Minibinder design against a KR domain protein

The target is a KR domain protein with the sequence: MQILFKNKTIIVTGGTRGIGKQIASDFLELGGNVIVTGTSSELSENLKHPNLNYQSVDFQSKESLNDFIKYIESIEKIEVCVNNAGINRINFLENTLDRDWDDMQSVNVRAPFFITRAVSKRMKENKYGRIVNIASIFGSVSREKRSIYTMTKYAIRGLTVSASNELAKYNILINTVSPGFVITDLTKRNLSELEIKHLEEQIPMRRLAKPEEIAKVVLFLSSDYNTYITGQNIIVDGGFLNV

The starting binder is: DDEELLAATLEDIALGNMDEDDIVENFSAILRRIRRRSRRSGGELDDEVDAFIEYANNFLAASGSDFRFKRR

Predicted starting complex, target first:
Amino acid sequence: MQILFKNKTIIVTGGTRGIGKQIASDFLELGGNVIVTGTSSELSENLKHPNLNYQSVDFQSKESLNDFIKYIESIEKIEVCVNNAGINRINFLENTLDRDWDDMQSVNVRAPFFITRAVSKRMKENKYGRIVNIASIFGSVSREKRSIYTMTKYAIRGLTVSASNELAKYNILINTVSPGFVITDLTKRNLSELEIKHLEEQIPMRRLAKPEEIAKVVLFLSSDYNTYITGQNIIVDGGFLNV
Amino acid sequence: DDEELLAATLEDIALGNMDEDDIVENFSAILRRIRRRSRRSGGELDDEVDAFIEYANNFLAASGSDFRFKRR
């Protein structure tokens, strides 16, 4: 079995760093034409690829989002959309800032809603689509200091369920992927060996996921081999959430 | 407290829920709290402010960020 994306157009928001970069890279390797968003004015030289198109978008800005929506509407065929862009600002409930509430709603909820609405119109015309929303285990549980972030990730699961009910009859499948702990470059650079070991002890599989392991689930859900999974929250956490 | 905010930030980095810009924003909030406490103590905690700035800047350098916090 070989998953391929030749001649498919894929959107990955927040596709220049972390898990989003791995997802975009894997689509490119499998022959896809990939559109990524990021906040920088220019794409880093080391990320450039002949089949990669970069869009500088600030999802905190309504005007920037509207411009990106117009760009999406100009594309004839879109087979895959991965909503991965997000921000996270941690605070005790009583100390949360109105600006942080507004910014996290704009990036984590509003942007994926309007992007999903726009791509789904194109996908309905073509009777094909695969949409994957990247959430977090904080779309299922929470911790102290994550009130706003948790609300936004629960909201994305709500979008997934509602949109799946309307879009399934057009062969548009939409799912959420919720990662647990992941050994990204940022994790490796910024957590000590002891801190990582402490996390490993809490995970039934006794290690953090590789970014590629999250990306593989996203790619499967986005592929022609996904013929019946829609409206689901797929938790990819090495068993962490159930212990 | 400030230690709890830092611990939560580190956990969310490991969850893939934080990028470099998020780290800057979250460390800014922590620094603001430490500075407020230092002013209320008449500067008794100025060493804690300096220690956090050094820690945060080393953290940001390791993460590949060019952003640096400055003393006033």

All structures and binding outcomes here are computed predictions, and none has been measured.

The first step makes the binder replacements L5->I + L10->K, and binding is expected to increase over the starting design. In helix 1, I5 keeps the leucine's contacts with target F92 and K145 and also reaches I90 and N91. L10 only grazes the target, whereas K10 lays its chain against target L191 and forms a salt bridge with E195. Either could account for the gain, and both enter the baseline.

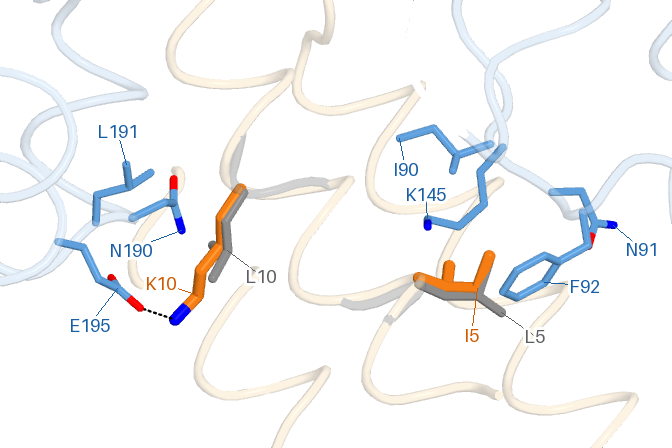
L5->I + L10->K near target I90, F92, K145, L191 and E195, with old side chains gray, new ones orange and target residues blue. The close-ups each come from a single predicted structure, whose polar contacts are dashed; the text follows the consensus of the predictions, so the two can differ.

Next comes D19->W + D22->N, with a large predicted loss in complex formation. The loop tryptophan touches target R17, G86 and I87 but gives up the aspartate's salt bridge to R17, and binder E20 loses its bridge too. N22, in helix 2, still hydrogen-bonds to the target's N88 backbone. Removing acids near an arginine probably costs more than the ring recovers. The baseline stays.

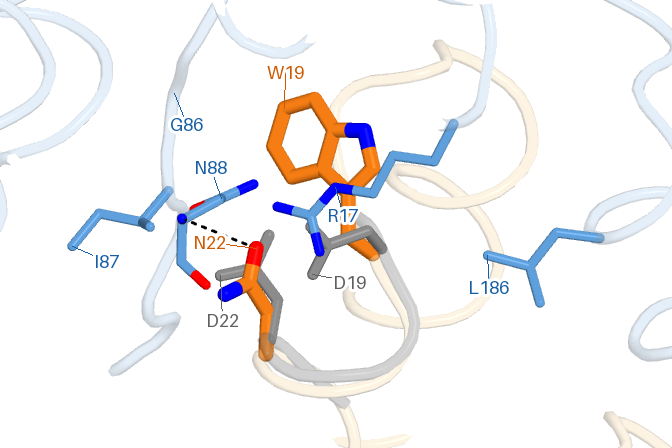
D19->W + D22->N beside target R17, G86, I87 and N88.

Binding-wise, E4->Q + E25->S is predicted to be impaired, and is set aside. Glutamine in helix 1 removes a like-charge pairing with target E144, which ought to help, but it also loses touch with K145. Position 25, in helix 2, only brushes target R89 before and after. Both glutamates lie near basic target residues, so their charge may matter, though the contacts offer no firm explanation.

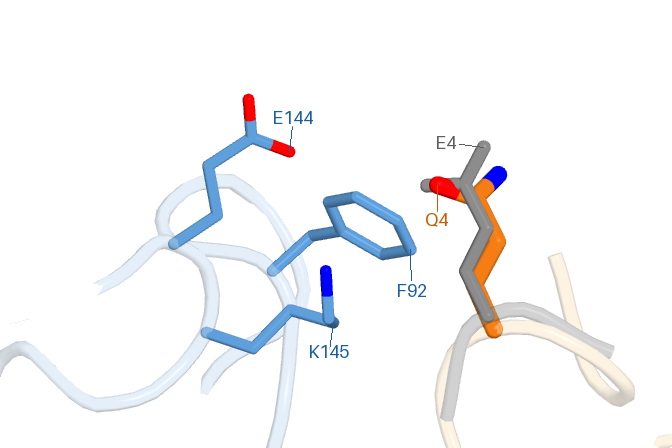
E4->Q with target F92, E144 and K145.

With E4->Y + I13->L, binding is expected to fall far below the baseline. Y4 retains the contacts with target F92 and K145. At the end of helix 1, L13 trades target L191 for N190 and loses the backbone hydrogen bond to T187, while binder I23 leaves L186 and binder F59 loses its bond to N190. The shape of residue 13 may set how this region seats, although Y4 could share the blame. Neither is kept.

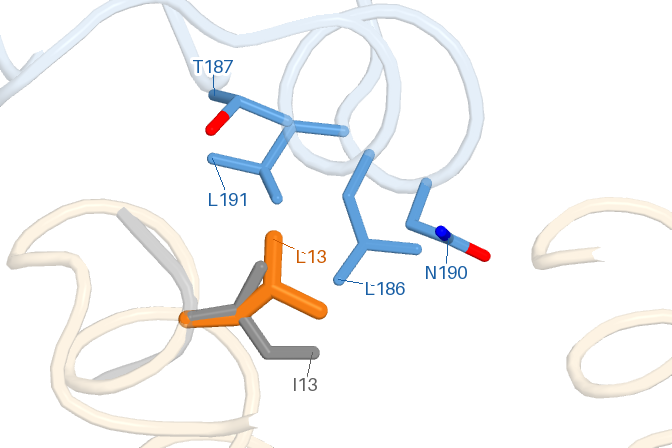
I13->L among target L186, T187, N190 and L191.

For E4->W + L15->M, the predicted consequence is a loss, so the baseline holds. W4 spreads over target I90, N91, F92 and K145, but binder I5 loses most of that same surface, suggesting that the ring merely displaces its neighbor. M15 stays against target I137, F138 and F181 but no longer reaches G180, and may fill this hydrophobic site less snugly than branched leucine.

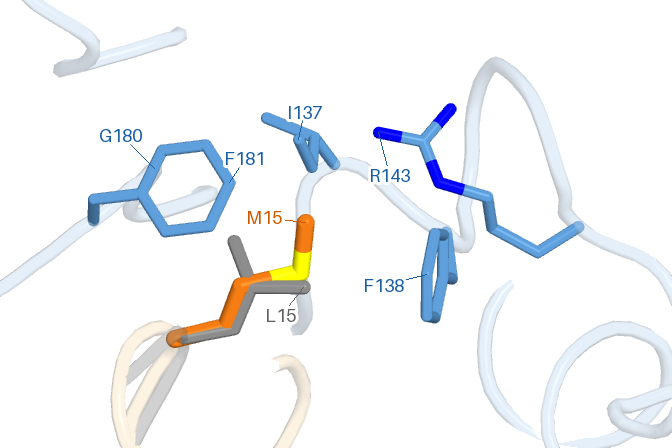
L15->M at target I137, F138, G180 and F181.

Binding-wise, E11->D + R33->Q also comes out weaker in the model and is dropped. E11, in helix 1, lies against target R143 and F181 and pairs with both R143 and R146. Aspartate, a methylene shorter, keeps only the R143 salt bridge, so reach seems to matter as well as charge. Binder residue 33 is marginal to the interface in either form.

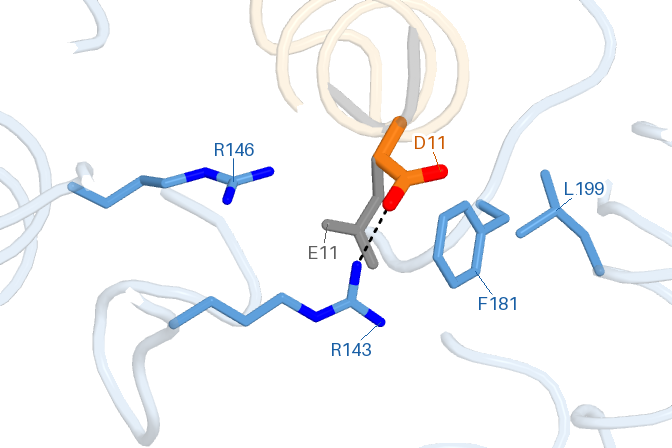
E11->D with target R143, R146 and F181.

Once A8->S + E25->K is introduced, binding is expected to decrease. The serine in helix 1 keeps alanine's contacts and adds hydrogen bonds to target K145 and R146. K25, however, puts a positive charge beside target R89, and binder N17 and F59 lose backbone hydrogen bonds. Repulsion may outweigh the new bonds, but serine is not tested alone. The baseline is unchanged.

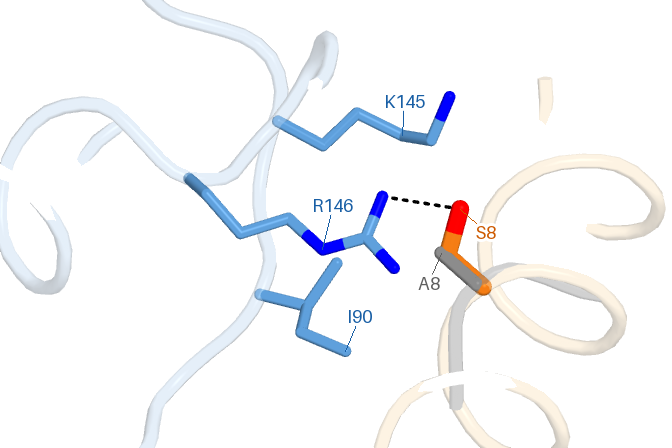
A8->S beside target I90, K145 and R146.

The step A62->R + S63->A, in helix 3, brings a predicted gain in complex formation. R62 remains at the fringe of target R189 and N190, as alanine was. A63 makes a backbone hydrogen bond to N190 that serine lacked, and binder I13 now rests against target T187. Alanine favors helices and may settle this segment, though the pair cannot be separated. Both join the baseline.

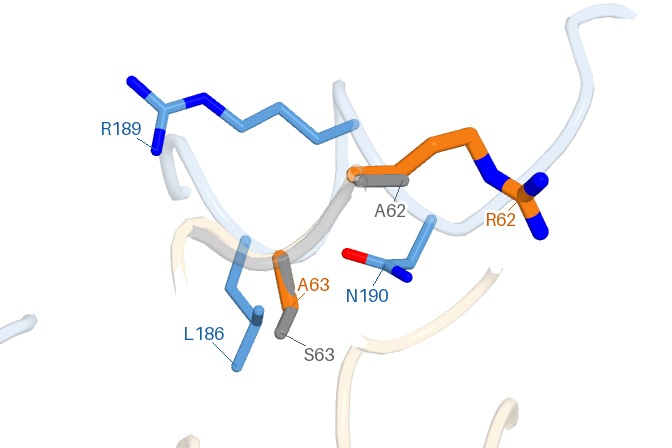
A62->R + S63->A near target L186, R189 and N190.

For M18->I + F59->Q, modelled binding is severely impaired. I18 touches target N88 and I90 just as methionine does, although its loop neighbors suffer: binder N17 loses its backbone bond to N88, and D19 its salt bridge to target R17. In helix 3, Q59 gives up both the phenylalanine's packing against target N190 and its backbone hydrogen bond there. The pair is discarded.

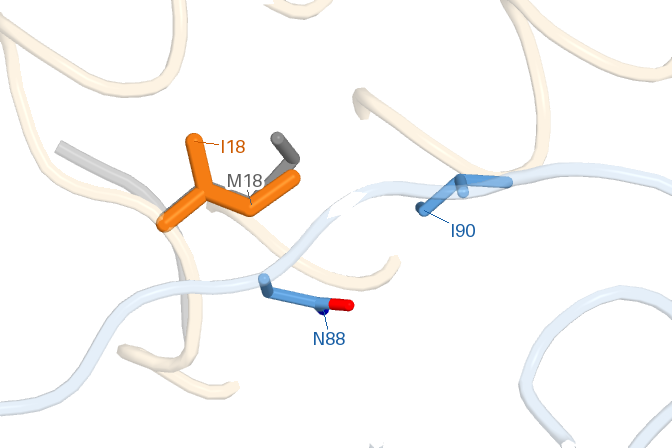
M18->I against target N88 and I90.

With E25->H + F59->Q, binding is expected to drop far below the baseline, which stands. H25 stays against target R89 and adds a hydrogen bond to D100, but Q59 again all but leaves N190. Two large losses sharing F59->Q point toward the phenylalanine, which may brace helix 3 against the target, though neither step isolates it.

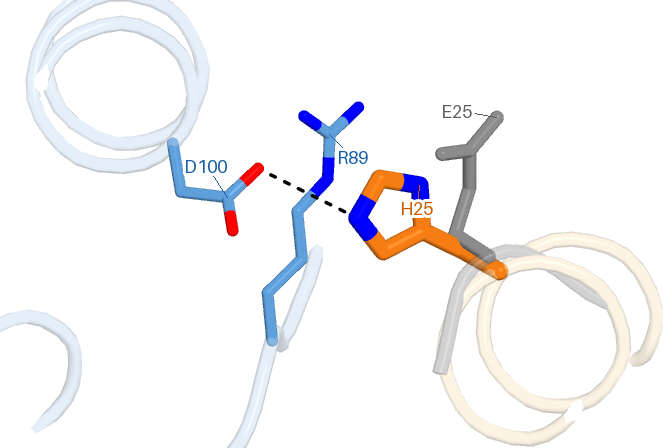
E25->H with target R89 and D100.

The predicted consequence of L15->T + N26->Y is a large loss, and the model cannot place the binder reliably, so the new contacts are unknown. Threonine is smaller and more polar than the leucine that sits among target I137, F138 and F181. Tyrosine removes the helix 2 amide that hydrogen-bonds to the backbone of target N88 and I90. Either could undermine docking, and neither is kept.

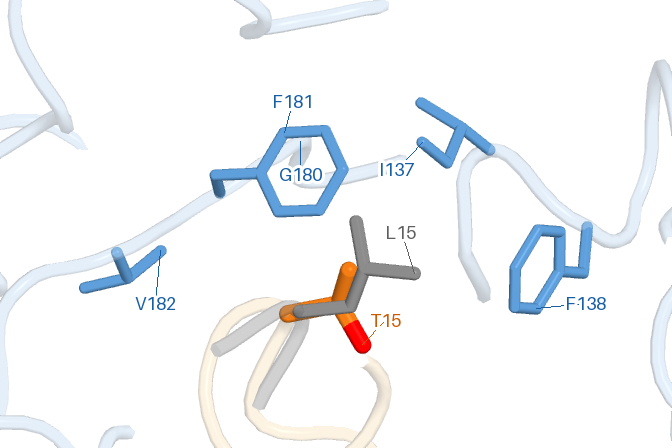
L15->T at the site formed by target I137, F138, G180 and F181.

Binding-wise, E11->F + D12->N is predicted to fall short of the baseline. F11 finds extra hydrophobic contact with target F138 and L199 but forfeits the salt bridges to R143 and R146. Next door, N12 reduces the aspartate's salt bridge with R146 to a hydrogen bond and loses the bond to target N88. These arginines appear to prefer carboxylates to added nonpolar surface, and both acids stay.

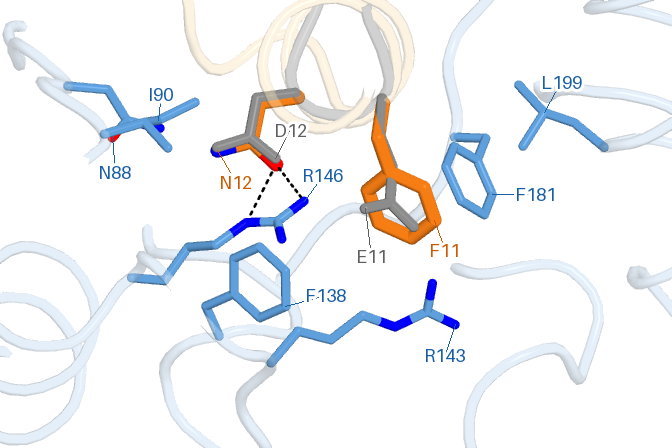
E11->F + D12->N with target N88, F138, R143, R146 and L199.

Once I5->N + E20->K is made, binding is expected to decrease, leaving the baseline in place. Polar N5 touches only target K145, abandoning I90 and F92, and binder E4 and A8 lose contacts as well. K20, in helix 2, cannot pair with target R17 as glutamate does. Both the hydrophobic patch and the charge pairing plausibly contribute.

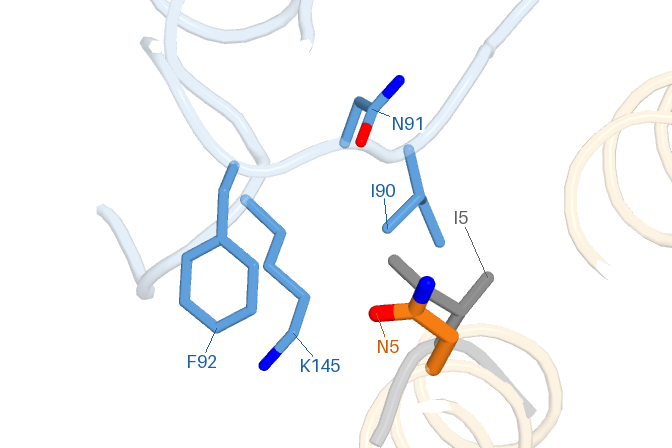
I5->N near target I90, F92 and K145.

For A14->F + D22->L, the prediction is a large loss, with no trustworthy docked arrangement. In the baseline, A14 sits against target F181, close enough for a backbone-to-backbone hydrogen bond with V182, so there may be no room for a ring. Leucine at 22 removes an acid whose side chain hydrogen-bonds to the target's N88 backbone. Both are dropped.

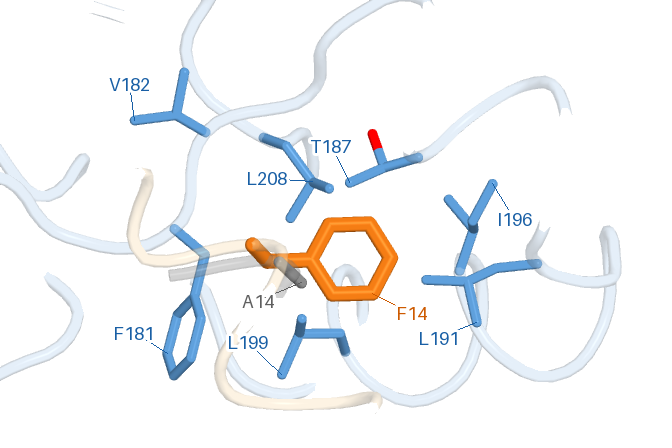
A14->F among target F181, V182, T187 and L191.

Binding-wise, A8->E + K10->Y is modelled as impaired and is not adopted. E8 forms salt bridges with target K145 and R146, but loses alanine's contact with I90 and its backbone bond to R146. Binder E11 also loses its bridge to R146, so the new acid seems to compete with an existing one. Y10 touches target L191 and E195 but cannot replace lysine's salt bridge.

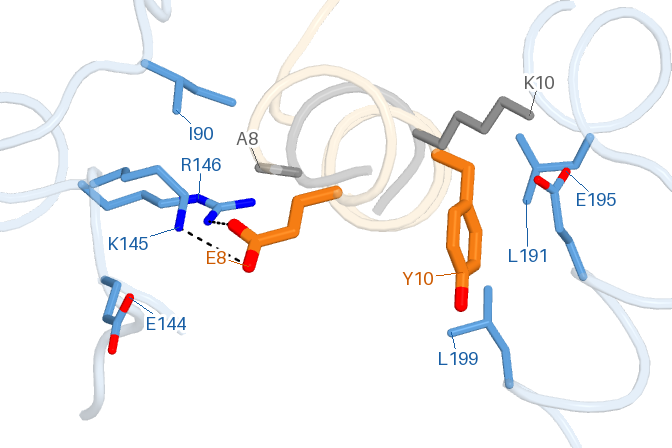
A8->E + K10->Y with target I90, K145, R146, L191 and E195.

With I13->V + E20->F, binding is expected to decrease sharply, and the baseline is retained. The smaller V13 keeps target L186, L191 and the backbone bond to T187, but no longer nestles against T187. F20 exchanges the salt bridge to target R17 for contact with L186. Binder F59 and A63 both lose their bonds to target N190, suggesting that the disturbance spreads to helix 3.

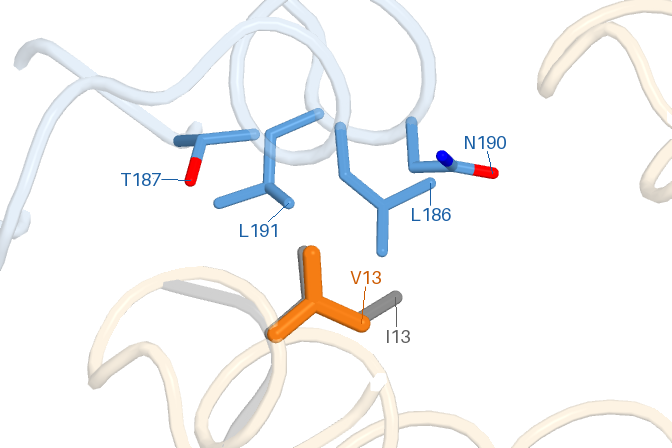
I13->V among target L186, T187, N190 and L191.

The best design carries L5->I + L10->K + A62->R + S63->A. It is predicted to bind far better than the start, with a confidently modelled interface, and its sequence is: DDEEILAATKEDIALGNMDEDDIVENFSAILRRIRRRSRRSGGELDDEVDAFIEYANNFLARAGSDFRFKRR

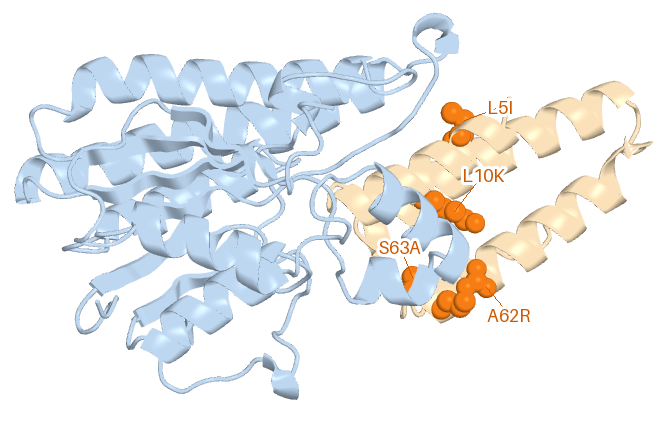
The final complex, with the target pale blue, the binder pale orange and side chains that differ from the start as orange spheres.

Since every step pairs replacements, the preferences at single positions are inferences. The predictions favor a first helix with closely fitting hydrophobic side chains: I5 on target I90 and F92, I13 on L186, T187 and L191, and L15 against I137, F138 and F181. Alanine suits binder positions 8 and 14, where the backbone bonds to the target. Charges should complement the target's, with E11 and D12 at its R143 and R146, K10 at its E195, and binder D19, E20 and D21 around its R17.

The favored design also keeps binder N17, D22 and N26 hydrogen-bonded to the target backbone around N88 and I90, and F59 and A63, accompanied by R62, holding helix 3 at target N190. The predictions argue against shortening or neutralizing the paired acids, placing lysine near target arginines, putting polar residues on the hydrophobic patches, and adding aromatic bulk at the expense of an existing salt bridge or hydrogen bond.